The starting design is a 113-residue nanobody that sits against a helical surface of a Sigma-70 family RNA polymerase sigma factor from Planctomycetota, mainly through its CDR2 loop.

Target sequence: MQTHDWQVIVREYGPLVWQTAYRLLPNHADAADCFQETFLTALELSRRQQVRNLPGLLVRLATTRAIDRLRQKNRRSRSEPSDEEPQATGADPLDQLEAEDLAIQLREAIADLPAQEAKVFCLRYLSELSYRQIARELQIGISAVGVSLHRAKARLRQSLAQTTVSSEVSDEQRR

Starting binder sequence: DVQLQASGGGSVQAGGSLRLSCVASQNIFSNGVMGWYRQVPGSQRERVALILLFLTQYAGSVEGRFTISRDNAKNSIYLQMNNLKPEDSAVYYCRARIGGSYWGQGTQVTVSS

The predicted pose of the binder on its target:
Amino acid sequence: MQTHDWQVIVREYGPLVWQTAYRLLPNHADAADCFQETFLTALELSRRQQVRNLPGLLVRLATTRAIDRLRQKNRRSRSEPSDEEPQATGADPLDQLEAEDLAIQLREAIADLPAQEAKVFCLRYLSELSYRQIARELQIGISAVGVSLHRAKARLRQSLAQTTVSSEVSDEQRR
Amino acid sequence: DVQLQASGGGSVQAGGSLRLSCVASQNIFSNGVMGWYRQVPGSQRERVALILLFLTQYAGSVEGRFTISRDNAKNSIYLQMNNLKPEDSAVYYCRARIGGSYWGQGTQVTVSS
Repeated sequence: MQTHDWQVIVREYGPLVWQTAYRLLPNHADAADCFQETFLTALELSRRQQVRNLPGLLVRLATTRAIDRLRQKNRRSRSEPSDEEPQATGADPLDQLEAEDLAIQLREAIADLPAQEAKVFCLRYLSELSYRQIARELQIGISAVGVSLHRAKARLRQSLAQTTVSSEVSDEQRR
Repeated sequence: DVQLQASGGGSVQAGGSLRLSCVASQNIFSNGVMGWYRQVPGSQRERVALILLFLTQYAGSVEGRFTISRDNAKNSIYLQMNNLKPEDSAVYYCRARIGGSYWGQGTQVTVSS
């Protein structure tokens, strides 16, 4: 595939790949790394074999790399100190923290899923692929897609229900 | 930019019910946190309910009485408010967080004793 063709492909599918990466990695540097690696891997694969569904391949590659990066960050961030102050924007800080907590909790729970369950869940719920599309991209049966999705949802509900209960406001910071 | 339109407020007697609706100008539900907030005069806005995909959270004061739900086909979320109390009177706002923070215009809920 010629260099000109890939410049056009990146222009056409760049927004799709970026959105796929950013929803799991809401950090510009991490999403940019995932974006670049996705297109480089797709280019390499296109030299070895015919790509019949380029958008599907790109979404699968971006999802897989984003999950891998999310798992890496999740392990590191659990013990790493963060002294970052909230921006003094006039927004309600408690309200902001609670909304961010739910999104953070979901991404942490996705990072704890078995690999196939994480991929199936993200492709279905974040990228809105059909069961047939997921089965084709992951090279698994349609029934395996259904089983993996059922298991992923059950594990996410259990994990987030426990976190939701334990996230009740406490008074340990009172003087 | 995402635009949010909230509706469904009104006046009701204590113990009554209302259903709020919020329509988004584009499909934002696949990985955005959506929610309902409320504000009484002289106070800051407070969270009432959040939804992310199939997951929900509620403020303790409304749990069991309020239900947040979504309809992705209509780009909408809803707040079913049952067994309303005078302390539920407020301006209710919907909000979306999907990279940025977007607010709908408020809808007044008034609950009489």

Binder Leu52, Leu53, Phe54 and Leu55 form a hydrophobic ridge that meets leucines and aromatic rings on the target. Nearby, framework Arg47 rests on target Glu98, and CDR3 Arg95 forms a salt bridge with target Asp95. None of these binders has been made or assayed, so all structures and outcomes are computed.

The first variant combines L52N, L53P and F54I. In the starting design, Leu52 lies against target Leu102 and Leu106, Leu53 against target Phe121 and Tyr125, and Phe54 among target Phe121, Lys153, Leu156 and Arg157. Predicted call: greatly reduces binding. No reliable bound arrangement emerges. The ridge probably loses too much nonpolar surface, and proline may distort the loop.

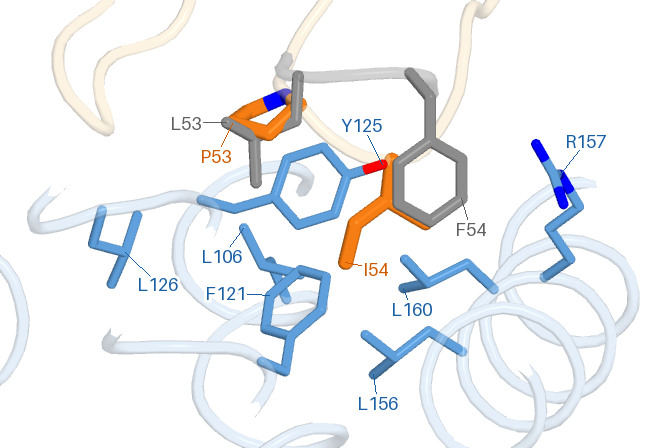
F54I and L53P overlaid on the earlier pose near target Phe121, Tyr125 and Leu156, with old side chains gray, new ones orange and target residues blue. The close-ups each come from a single predicted structure, whose polar contacts are dashed; the discussion ignores those that don't recur across predictions.

F54D and Q57Y replace the ring beside target Phe121 and the CDR2 glutamine touching target Leu102. This binder is predicted to fall far short of the current lead, still the starting design. Its placement is unresolved, but burying a carboxylate among hydrophobic residues is a likely cost.

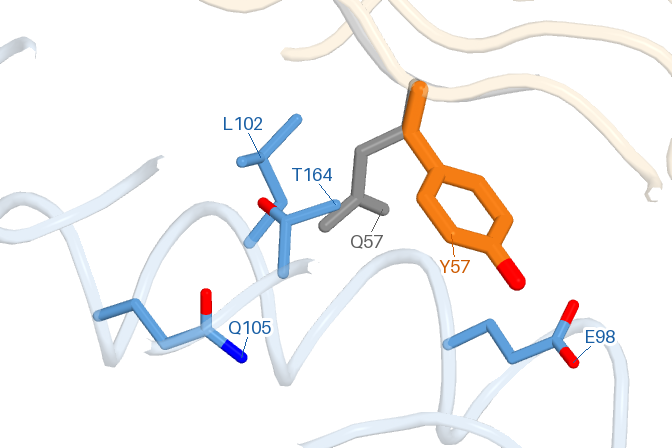
Q57Y overlaid on the earlier pose near target Glu98, Leu102 and Thr164.

L52G and L55A shorten the leucine on target Leu102 and Leu106 and the one on target Leu160. Here the changes sharply lower predicted binding. The binder finds no clear seat, plausibly because glycine and alanine cannot reach those leucines.

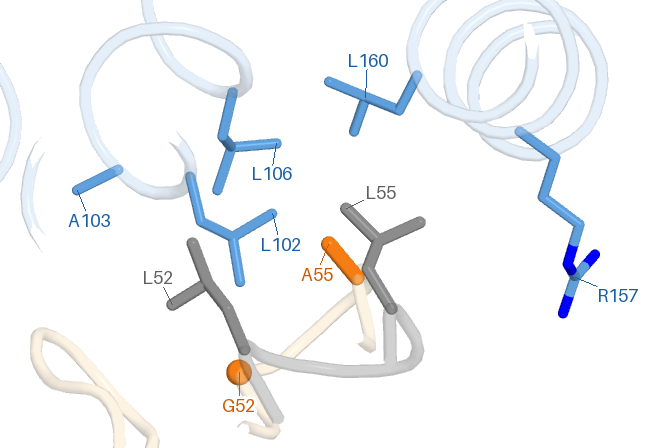
L55A and L52G overlaid on the earlier pose near target Leu102, Leu106 and Leu160.

L52W and L55V revisit those leucines, enlarging the side chain facing target Leu102 and Leu106 and shortening the one facing target Leu160. This binder is expected to stick far worse than the current lead. Its position is uncertain. Both replacements are hydrophobic, which suggests that shape matters too.

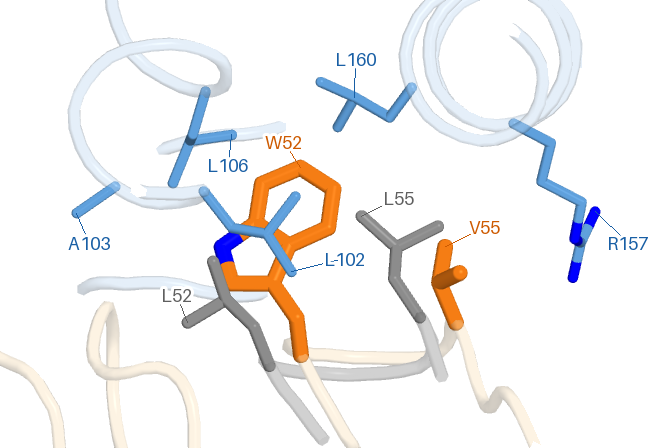
L52W and L55V with target Leu102, Leu106 and Leu160.

Next come S30T and L50Y. CDR1 Ser30 grazes target Tyr125, Leu126 and Glu128, while CDR2 Leu50 skims target Glu98, Ala99 and Leu102. Predicted call: reduces binding. There is no dependable complex to inspect, and the faint original contacts do not explain the loss.

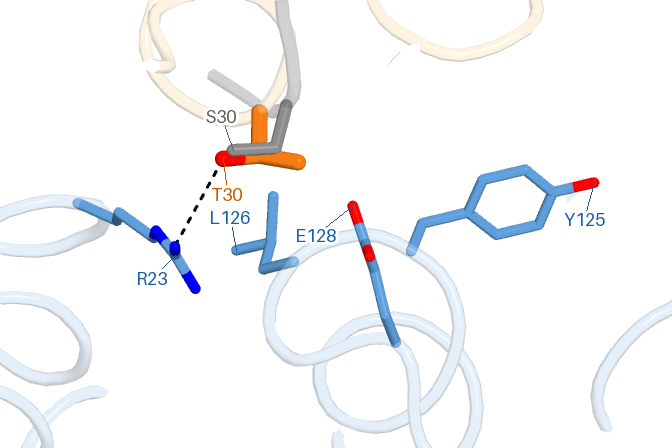
S30T with target Arg23, Tyr125, Leu126 and Glu128.

L52V and R97S trim the leucine on target Leu102 and Leu106 and a CDR3 arginine that just reaches target Ala99. The binder with these changes underperforms the current lead in the prediction. Its placement is unclear, and either shortening could be responsible.

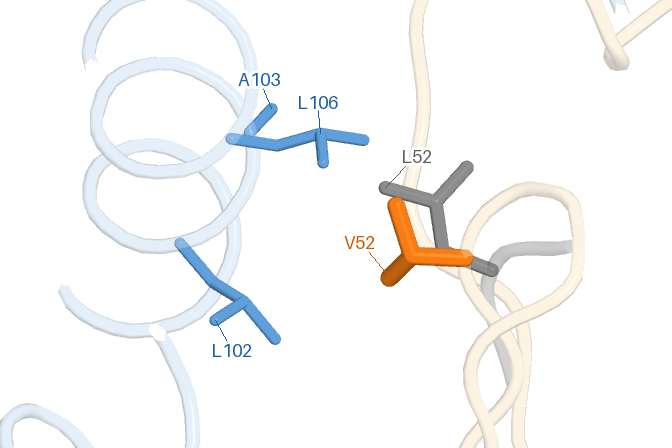
L52V with target Leu102, Ala103 and Leu106.

N31W, V33L and F54L come together. In CDR1, Asn31 brushes target Arg23 and Leu126, and Val33 lightly meets target Ala99, Leu102 and Ala103; Phe54 occupies the site by target Phe121. Here the changes lower modelled binding. No firm arrangement results, though extra bulk in CDR1 or the missing ring could spoil the fit.

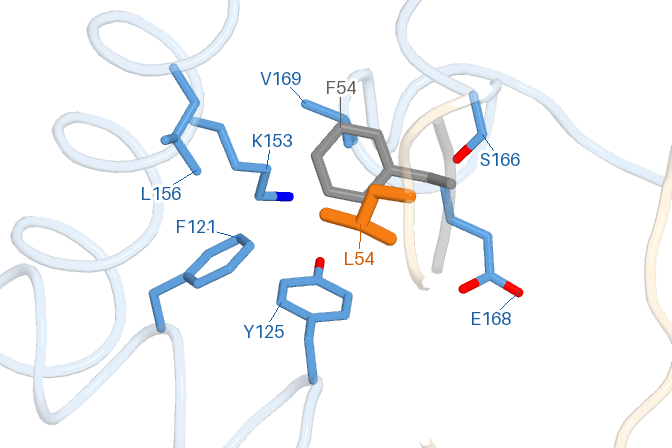
F54L with target Phe121, Tyr125, Lys153 and Leu156.

L53V and L55N alter the leucine against target Phe121 and Tyr125 and the one against target Leu160. The binder bearing them is predicted to hold much more weakly than the current lead. It has no settled position; a shorter side chain and a polar amide probably cover this oily surface poorly.

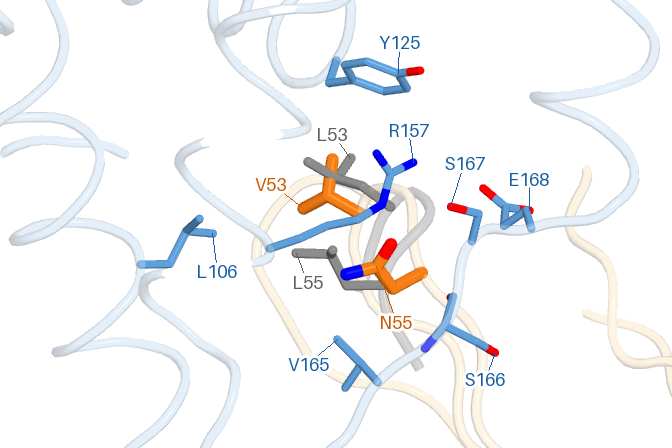
L53V and L55N with target Leu106, Tyr125 and Arg157.

The next variant carries S30G, L53M and R97T. Ser30 and Arg97 sit at the fringe, by target Leu126 and Ala99 respectively, and Leu53 contacts target Phe121 and Tyr125. Predicted call: weakens binding. The binder shifts, with Met53 on target Leu106, Phe121 and Leu126, Thr97 on target Ala99, and Gly30 grazing target Leu126. Position 53 loses target Tyr125 and binder Gln57 leaves target Leu102, which may outweigh the gains.

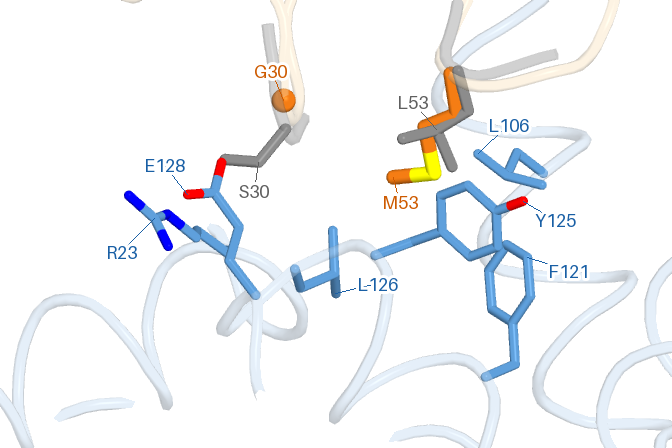
L53M and S30G with target Leu106, Phe121, Tyr125 and Leu126.

L50G and F54G remove the side chain skimming target Leu102 and the ring among target Phe121, Lys153, Leu156 and Arg157. This binder is computed to trail the current lead by a wide margin. It cannot be placed reliably, perhaps because the glycines vacate the ring's site and loosen CDR2.

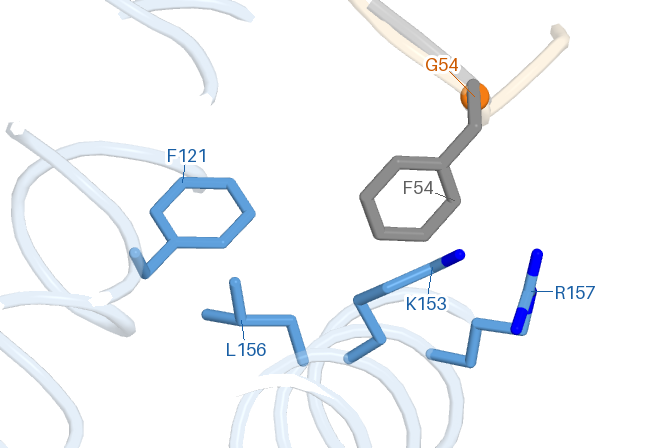
F54G overlaid on the earlier pose near target Phe121, Lys153, Leu156 and Arg157.

L53M and L55W replace the leucine on target Phe121 and Tyr125 and the one on target Leu160. Here predicted binding drops steeply. No convincing complex forms in the model; flexible methionine and broad tryptophan may fit these helices less neatly than leucine.

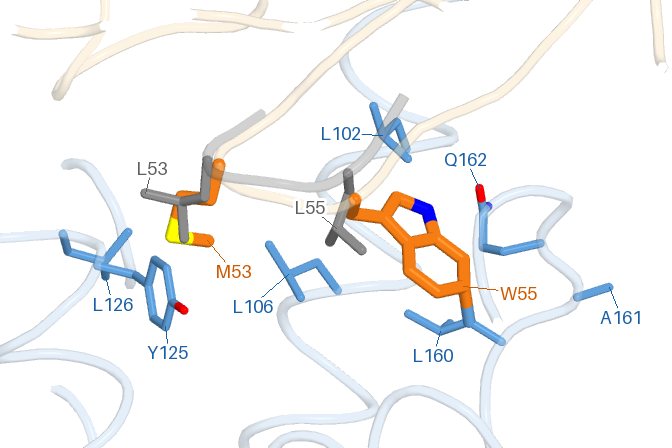
L55W and L53M with target Leu106, Tyr125 and Leu160.

N31I and Q57F exchange two amides, one brushing target Arg23 and Leu126, the other resting on target Leu102. The binder bearing them is predicted to stick better, and it becomes the current lead. Ile31 nestles against target Arg23, Arg107 and Leu126, while Phe57 keeps target Leu102. As the binder shifts, its Leu53 trades target Tyr125 for Leu106, and its Asn72 hydrogen-bonds to target Glu128. Together the changes probably extend the nonpolar interface, including onto the arginines' hydrocarbon stems.

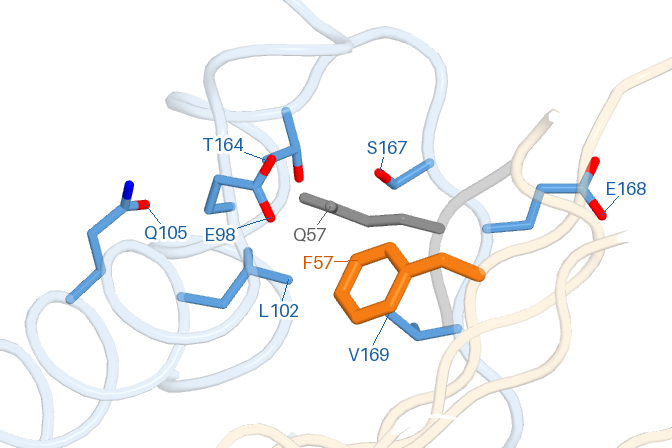
Q57F with target Glu98, Leu102 and Thr164.

R97Y and S101T go onto this lead in CDR3. Arg97 now touches target Ala99 and forms a salt bridge with target Glu100; Ser101 has no lasting contact. Predicted call: enhances binding, and both changes carry forward. Tyr97 lies across target Ala99 and Glu100, while Thr101 stays free. Covering the helix with a ring may be worth more than the salt bridge, although the threonine could also contribute.

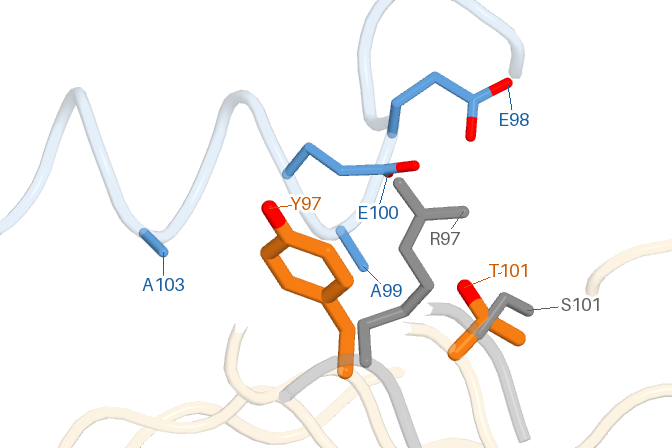
R97Y and S101T with target Ala99, Glu100 and Ala103.

F29A, S30P and I98D follow. Ser30 leans on target Arg23 and hydrogen-bonds to it, whereas binder Phe29 and Ile98 make no consistent contact. The variant is predicted to outbind the current lead and replaces it. The binder moves, bringing Pro30 onto target Leu126 and breaking the bond from Asn72 to target Glu128. Ala29 and Asp98 still lack steady partners. Proline may stiffen CDR1 usefully, but the contacts cannot apportion the gain.

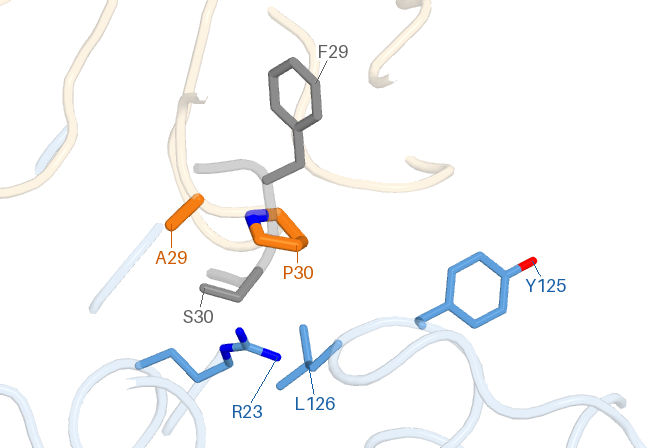
S30P and F29A with target Arg23, Tyr125 and Leu126.

Another variant combines I31V, L53F and R95F. Ile31 contacts target Arg23, Leu106, Arg107 and Leu126, and Leu53 meets target Phe121 and Leu126. Arg95 hydrogen-bonds to the backbone of target Asp95 and rests on target Gln96. Here the changes greatly lower predicted binding. In the shifted complex, Val31 keeps only target Arg23 and Leu126, Phe53 adds target Leu106 and Tyr125, Phe95 moves to target Ala99, and Pro30 gains target Arg23. The lost hydrogen bond and shorter reach at position 31 may outweigh the added packing.

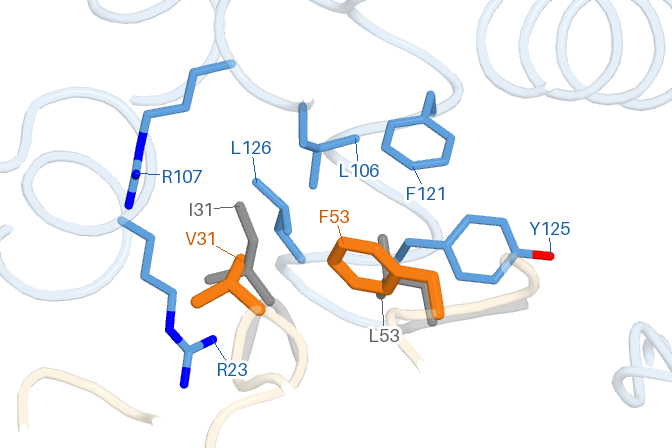
L53F and I31V with target Arg23, Leu106, Phe121 and Leu126.

G32A and L52V change a CDR1 glycine with no steady contact and the leucine on target Leu102 and Leu106. The binder bearing them is expected to stick better than the current lead, and both are kept. Val52 retains the same partners, and Ala32 gains none. The binder shifts, bringing Val33 onto target Ala103 and taking Leu53 off target Leu126, possibly giving a closer fit. L52V lost earlier alongside R97S, so its value seems to depend on the accompanying changes.

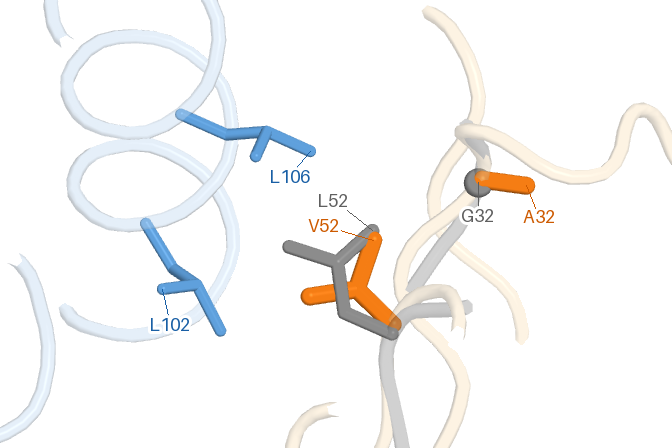
L52V and G32A with target Leu102 and Leu106.

This variant is the best overall, with predicted binding far better than the start and a confidently modelled interface. It carries F29A, S30P, N31I, G32A, L52V, Q57F, R97Y, I98D and S101T.

Final binder sequence: DVQLQASGGGSVQAGGSLRLSCVASQNIAPIAVMGWYRQVPGSQRERVALIVLFLTFYAGSVEGRFTISRDNAKNSIYLQMNNLKPEDSAVYYCRAYDGGTYWGQGTQVTVSS

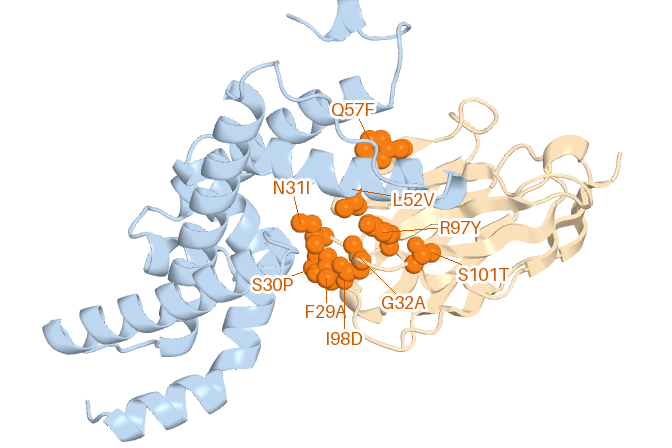
The whole final complex, with the target pale blue, the binder pale orange and side chains that differ from the start as orange spheres.

The predictions favor a hydrophobic CDR2 of closely matched shape. That means valine or leucine at 52 against target Leu102 and Leu106, leucines at 53 and 55, and phenylalanine at 54 among target Phe121, Tyr125, Lys153, Leu156 and Arg157.

Around that core, they favor Ile31 reaching target Arg23, Leu106, Arg107 and Leu126, a compact Val33 by target Ala103, Phe57 on target Leu102 and Thr164, and Tyr97 over target Ala99, Glu100 and Ala103. Arginines supply the polar contacts, with binder Arg47 pairing with target Glu98 and binder Arg95 bonding to the backbone of target Asp95.

They disfavor glycine, polar residues or tryptophan in the CDR2 ridge, and every variant that alters 53, 54 or 55 is predicted to bind worse. Because the changes come in groups, these preferences are better supported as combinations than as single substitutions.